Engineer: What does the starting design look like against its target, an HTH MarR-type domain-containing protein?

Target sequence: MTIPRFDELIHPSTRLTLVSTLAAVEWAEFAALRDRLEMSDSALSKQLSTLEEAGYVLSERRSNGRRRTVRVRLTDDGRAAFDGHVAALQAILEAARAPISVDD

Starting antibody Fv: VH: QVQLQQPGAELVKPGTSMKLSCKASGYTFTRFFMHWVKQRPGQGLEWIGMINPNRGSAKYNENFKSKATLTVDKSSSTAYMQFSSLTSEDSAVYYCVRQDLGPDDDELYSYYWGQGTTLTVSS VL: DIVLTQSPASLAVSLGQRATISCRASESLDLYDINKLHWYQQKPGQPPKLLIFRASNLASGIPVRFSGSGSRTDFTLTINPVEADDVATYYCHQTLEQPRTFGSGTKLEIK

Analyst: Every structure here, like every gain, loss or unchanged result, is a computational estimate rather than a measurement. Numbering runs sequentially along each chain; binder residues carry VH or VL, and unlabelled residues are the target's.

CDR-H1 and CDR-H2 reach the loop around Arg5 and Glu8, along with Ala54, Tyr56 and Asp77. CDR-H3 and VL meet the helix running from Ser45 to Ala54, where several polar side chains surround Glu53. CDR-L1 also reaches Phe30 and the strand residues Ser59 and Val70.

Engineer: What does VL Thr95Val do in CDR-L3?

Analyst: The modelled interface improves, and this design becomes the template. The threonine hydrogen-bonds to Glu53, whereas the similarly sized valine only grazes it. Elsewhere, VL Arg54 gains a salt bridge to Glu53 and the VL Asp30 backbone bonds to Arg61. Glu53 may be better served by a charged partner than by the hydroxyl.

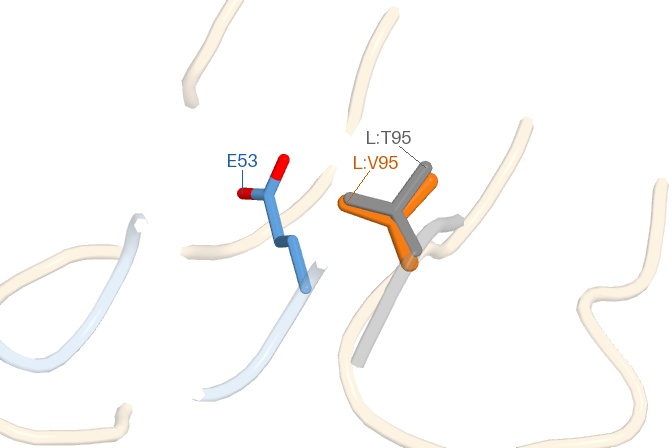
VL Thr95Val beside Glu53, with the old side chain gray, the new one orange and target residues blue. Only one of the repeated predictions is pictured each time, with dashes for its possible hydrogen bonds; only those that persist from model to model count as bonds in the text.

Engineer: And VH Asn54Glu, in CDR-H2?

Analyst: The modelled interface deteriorates sharply, with no reliable placement on the target. The asparagine hydrogen-bonds through its backbone to Arg5 and also bonds to the Phe6 backbone. Glutamate is longer and its side chain cannot donate a hydrogen bond, so it probably fits this loop poorly despite the nearby arginine.

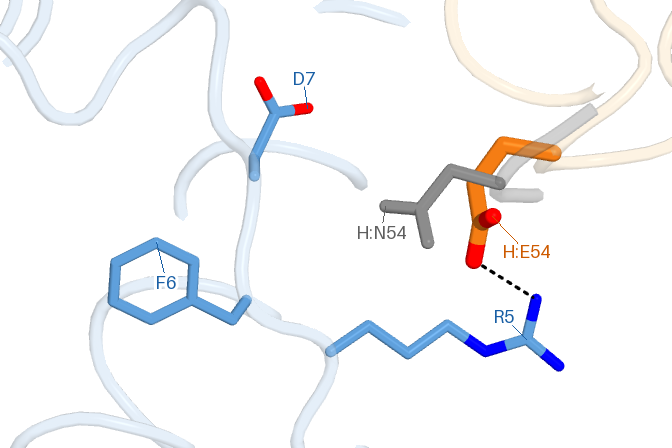
VH Asn54Glu with Arg5, Phe6 and Asp7.

Engineer: How does VH Asp104Leu fare in CDR-H3?

Analyst: It makes the modelled interface deteriorate. The aspartate sits at the edge of Arg15 and Gln47, while leucine finds no lasting contact, and VH Arg55 loses its salt bridge to Asp77. An acid plausibly suits these polar neighbours better, even at a distance.

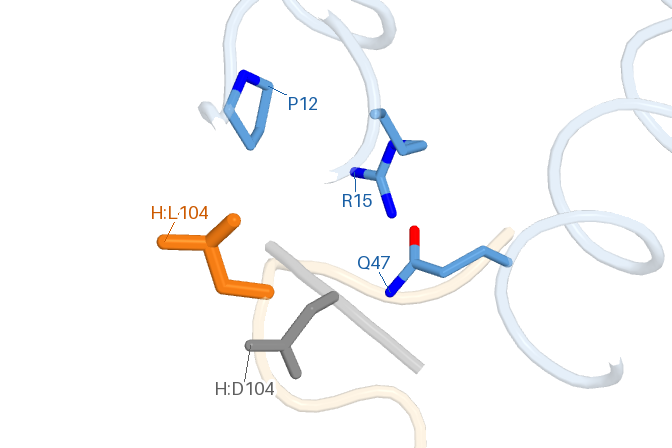
VH Asp104Leu with Pro12, Arg15 and Gln47.

Engineer: What about VH Tyr109Phe, in the same loop?

Analyst: The modelled interface holds level, so the template stays. In this template the tyrosine only brushes Glu53, and phenylalanine makes no consistent contact. VH Lys59 gains a salt bridge to Asp77 while VH Leu101 leaves Thr50. The hydroxyl appears dispensable here.

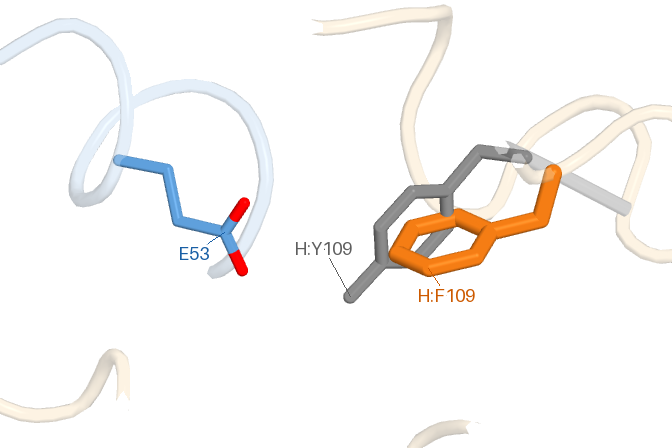
VH Tyr109Phe near Glu53.

Engineer: Next is VL Leu31Tyr, in CDR-L1.

Analyst: The modelled interface deteriorates badly. Leucine lightly contacts Glu52, Ser59 and Arg61. The new tyrosine lies against Ser45, Leu48 and Val70 and bonds to Ser59, but VL Tyr32 loses its packing on Ser45 and Leu48. The ring seems to displace its neighbour and shift the loop. Like charges also approach: VL Asp33 nears Asp41, and VL Arg54 nears Lys46.

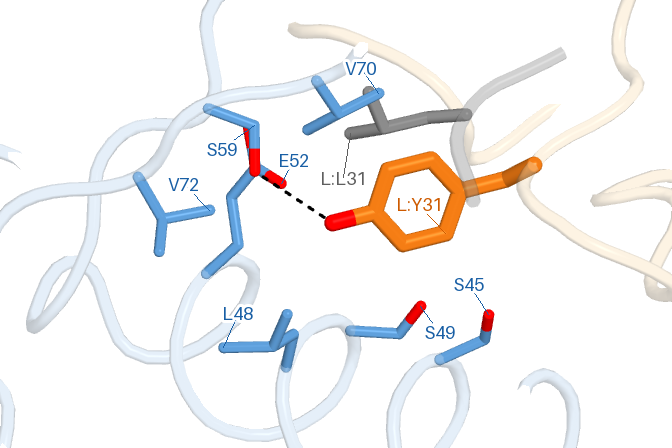
VL Leu31Tyr with Ser45, Leu48, Ser59, Val70 and nearby target residues.

Engineer: And VL Tyr32Val, next door?

Analyst: There is a large deterioration in the modelled interface, and the binder has no dependable position. The tyrosine nestles among Phe30, Ser45, Leu48, Ser49, Ser59 and Val70, with its backbone bonded to Ser45. Valine is hydrophobic but probably too short to fill that pocket.

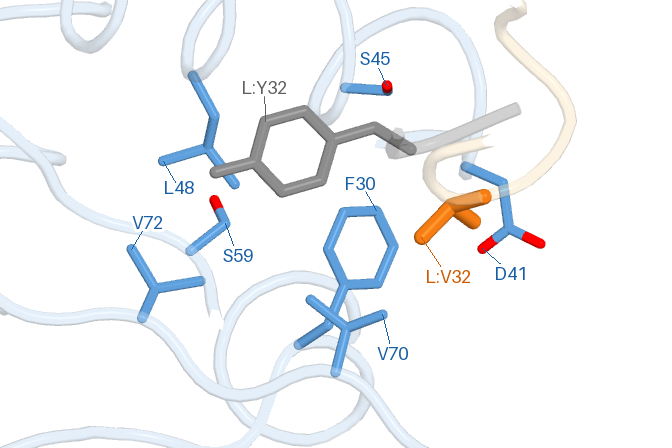
VL Tyr32Val with Phe30, Ser45, Leu48, Val70 and surrounding target residues.

Engineer: What comes of VH Asp105Asn/VL Arg54Asn?

Analyst: Together they make the modelled interface deteriorate. VH Asp105 just reaches Gln47, while VL Arg54 in CDR-L2 bonds to Ser49 and pairs with Glu53. Neither asparagine keeps a stable contact, though VH Pro103 gains packing on Pro12. The lost salt bridge is a plausible cause, but the substitutions cannot be separated.

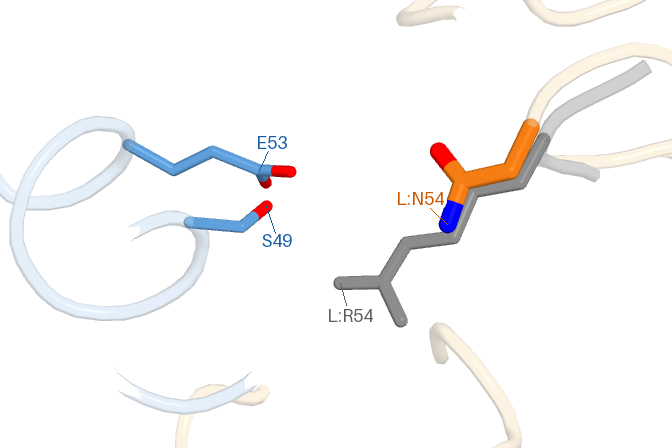
VL Arg54Asn with Ser49 and Glu53.

Engineer: How about VH Met50His, in CDR-H2?

Analyst: The modelled interface deteriorates steeply. Methionine rests against Ala54, whereas histidine only skims Glu53 and Ala54. A flexible, nonpolar chain presumably covers the alanine's methyl group better than a rigid, polar ring.

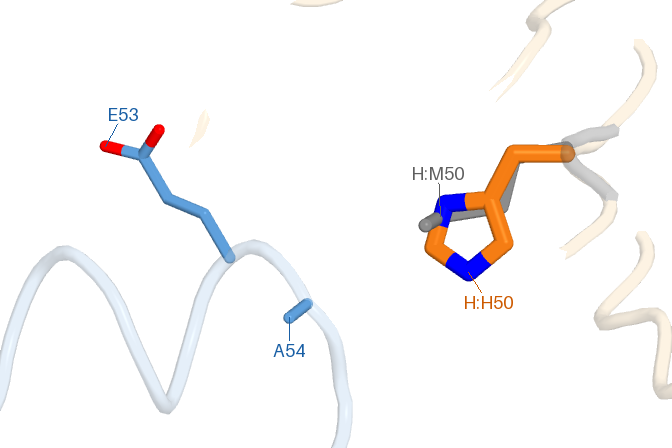
VH Met50His with Glu53 and Ala54.

Engineer: What happens with VH Asn54Tyr/VH Asp106Asn?

Analyst: The modelled interface again deteriorates heavily, and no trustworthy arrangement emerges. In the template, VH Asn54 bonds to Arg5 and Phe6, and VH Asp106 lies just within reach of Lys46. Either substitution could be responsible, although the glutamate result also suggests that VH position 54 needs a compact amide.

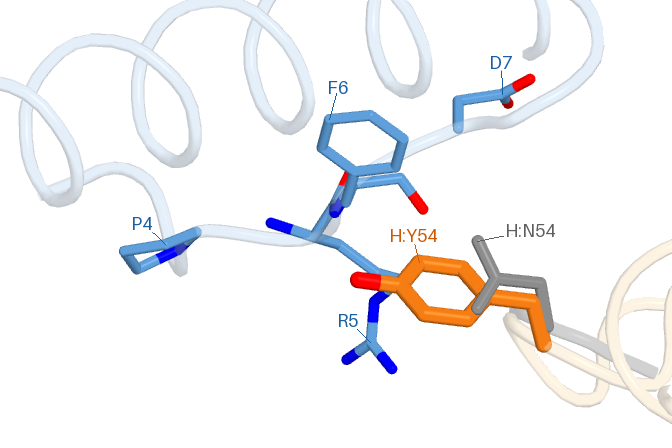
VH Asn54Tyr, laid onto the earlier design's pose, with Pro4, Arg5, Phe6 and Asp7.

Engineer: What does VL Gln98Trp do in CDR-L3?

Analyst: With it the modelled interface improves, giving a new template. Glutamine has no persistent contact, while tryptophan lightly touches Glu52, Glu53 and Gly55. VL Arg100 trades its bond to the Glu53 backbone for a salt bridge with Glu52, and VH Asn54 loses its backbone bond to Arg5. The ring may help by covering the helix end and repositioning VL Arg100.

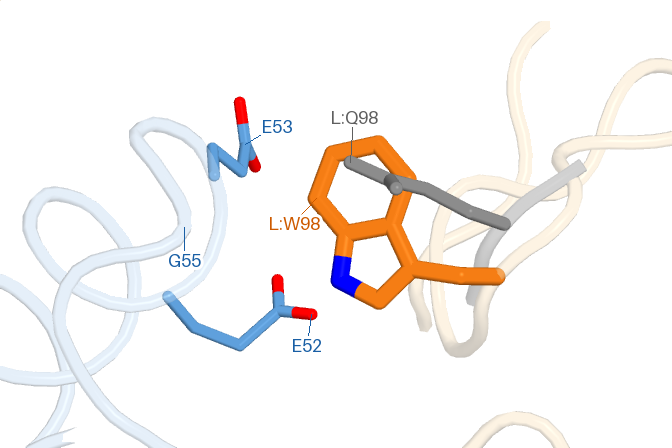
VL Gln98Trp with Glu52, Glu53 and Gly55.

Engineer: And VH Asn52Val/VL Arg54Gly?

Analyst: The modelled interface deteriorates severely, leaving the binder's placement uncertain. Valine cannot reproduce the hydrogen bond from VH Asn52 to Tyr56, and glycine has no side chain to reach Ser49 or Glu53 as VL Arg54 does. How the damage divides between them is unknown.

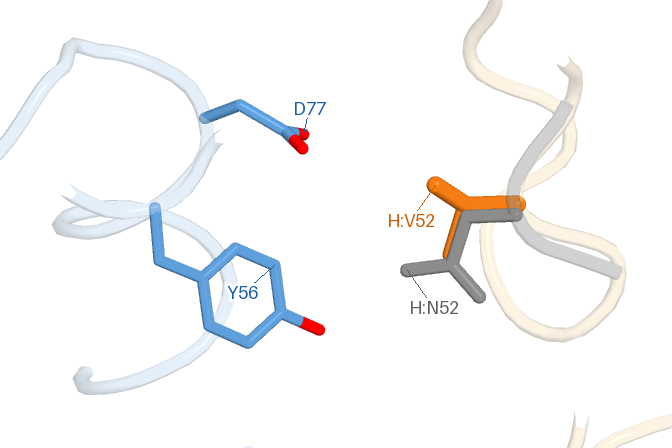
VH Asn52Val, laid onto the earlier design's pose, with Tyr56 and Asp77.

Engineer: How does VL Tyr32Phe/VL Leu96Phe compare?

Analyst: The modelled interface improves, and the template takes both substitutions. VL Phe32 gives up Ser49 and Ser59 but keeps Phe30, Ser45, Leu48 and Val70, and adds Val72. In CDR-L3, VL Leu96 grazes Glu52 and Arg61, and its replacement only Glu52. Elsewhere, VH Asn54 gains packing on Arg5, and VL Leu31 leaves Ser59 and Arg61. The pocket apparently needs the ring more than the hydroxyl, though neither substitution can be credited alone.

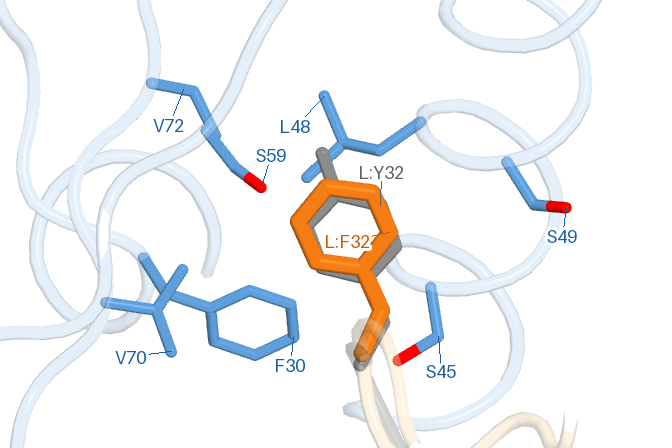
VL Tyr32Phe with Phe30, Leu48, Ser59, Val70, Val72 and neighbouring target residues.

Engineer: What about VL Phe96Tyr/VL Arg100Phe?

Analyst: A steep deterioration of the modelled interface follows. VL position 96 shifts its light contact from Glu52 to Arg61. VL Phe100 cannot form the arginine's salt bridge with Glu52 and merely brushes Glu53, while VH Arg55 comes close to the like-charged Arg5. The lost bridge may matter most, but this pair cannot establish that.

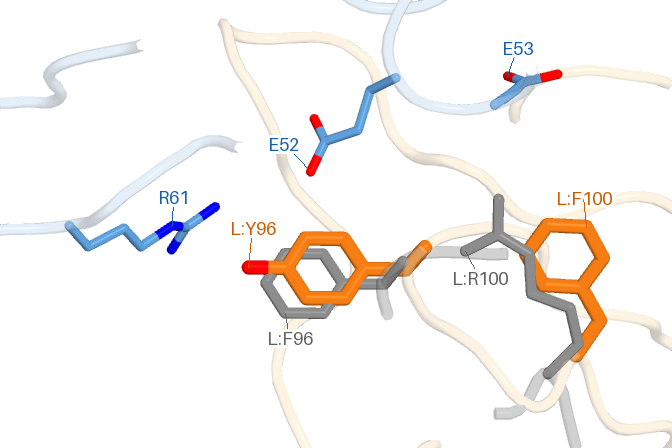
VL Phe96Tyr/VL Arg100Phe with Glu52, Glu53 and Arg61.

Engineer: And VH Pro103Gly/VL Trp98Phe?

Analyst: The modelled interface is essentially unchanged, and the template stays. VH Pro103 skims Arg15, Gln47 and Thr50, and glycine keeps all but Gln47. VL Phe98 settles against Gly55, while VH Asn54 loses its packing on Arg5. A smaller ring looks acceptable, although opposing effects could be cancelling.

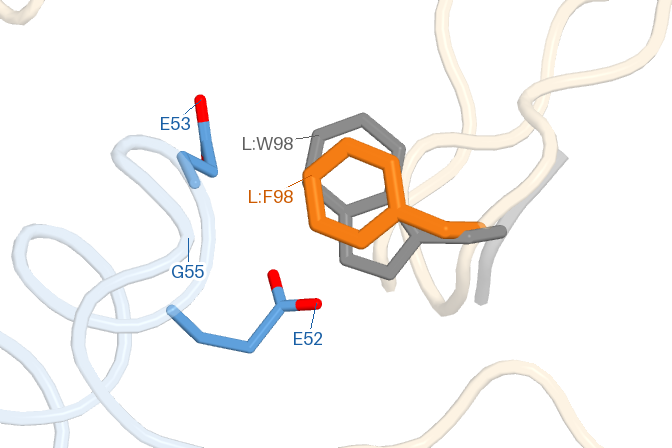
VL Trp98Phe with Glu52, Glu53 and Gly55.

Engineer: What does VL Arg100Lys do?

Analyst: The modelled interface deteriorates greatly. Lysine keeps the charge yet misses Glu52 and only grazes Glu53. Some contacts appear elsewhere, but VL Phe32 leaves Val72 and VH Leu101 leaves Thr50. Since phenylalanine also loses the bridge, arginine's reach and broad guanidinium group probably matter beyond charge alone.

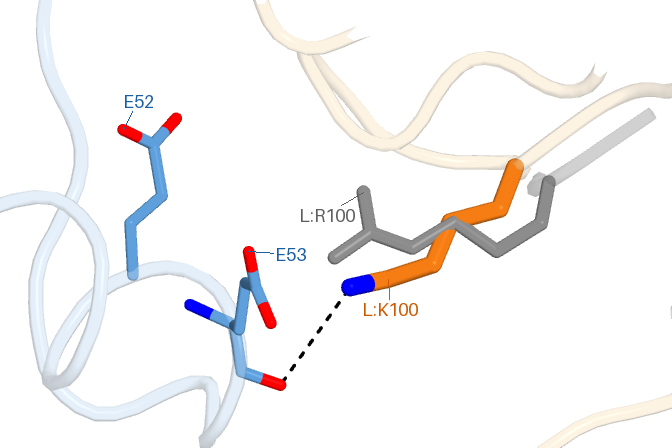
VL Arg100Lys with Glu52 and Glu53.

Engineer: And VL Ile34Ala, in CDR-L1?

Analyst: Here the modelled interface deteriorates. Isoleucine leans on Ser45, and alanine holds no regular contact. VL Lys36 also loses its salt bridges to Glu52 and Glu53, and VL Asp33 approaches Asp41. The larger side chain may brace the loop against the helix.

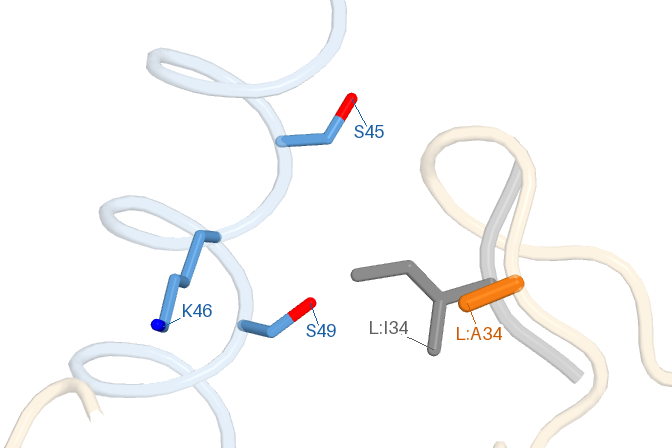
VL Ile34Ala with Ser45, Lys46 and Ser49.

Engineer: Which design comes out best overall?

Analyst: The one carrying VL Tyr32Phe/Thr95Val/Leu96Phe/Gln98Trp, with VH unchanged. Its modelled interface improves greatly on the start and is confidently predicted, though real binding is unknown.

Final sequences: VH: QVQLQQPGAELVKPGTSMKLSCKASGYTFTRFFMHWVKQRPGQGLEWIGMINPNRGSAKYNENFKSKATLTVDKSSSTAYMQFSSLTSEDSAVYYCVRQDLGPDDDELYSYYWGQGTTLTVSS VL: DIVLTQSPASLAVSLGQRATISCRASESLDLFDINKLHWYQQKPGQPPKLLIFRASNLASGIPVRFSGSGSRTDFTLTINPVEADDVATYYCHQVFEWPRTFGSGTKLEIK

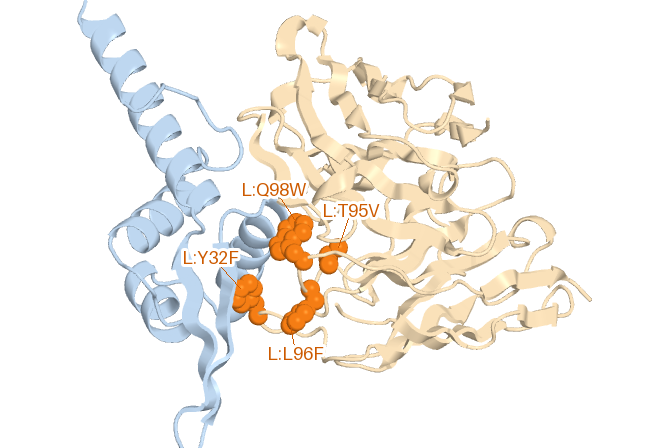
The whole final complex, with the target pale blue, the binder pale orange and side chains that differ from the start as orange spheres.

Engineer: What does this target want from a binder?

Analyst: The predictions favor an aromatic ring at VL position 32, filling the pocket around Phe30, Leu48, Val70 and Val72, with leucine at VL 31 and isoleucine at VL 34 beside it. They favor positive partners for Glu52 and Glu53: arginine specifically at VL 100, supported by VL Lys36 and VL Arg54. Nearby, valine suits VL 95 and an aromatic side chain suits VL 98.

On VH, they favor asparagine at 54 for the Arg5 loop, methionine at 50 near Ala54, and aspartate at 104 facing Arg15 and Gln47. The bond from VH Asn52 to Tyr56 looks worth keeping, though the evidence comes from a paired substitution.

They argue against shrinking the pocket-filling ring or its supporting isoleucine, adding a competing ring at VL 31, enlarging VH Asn54, and treating lysine as equivalent to arginine at VL 100.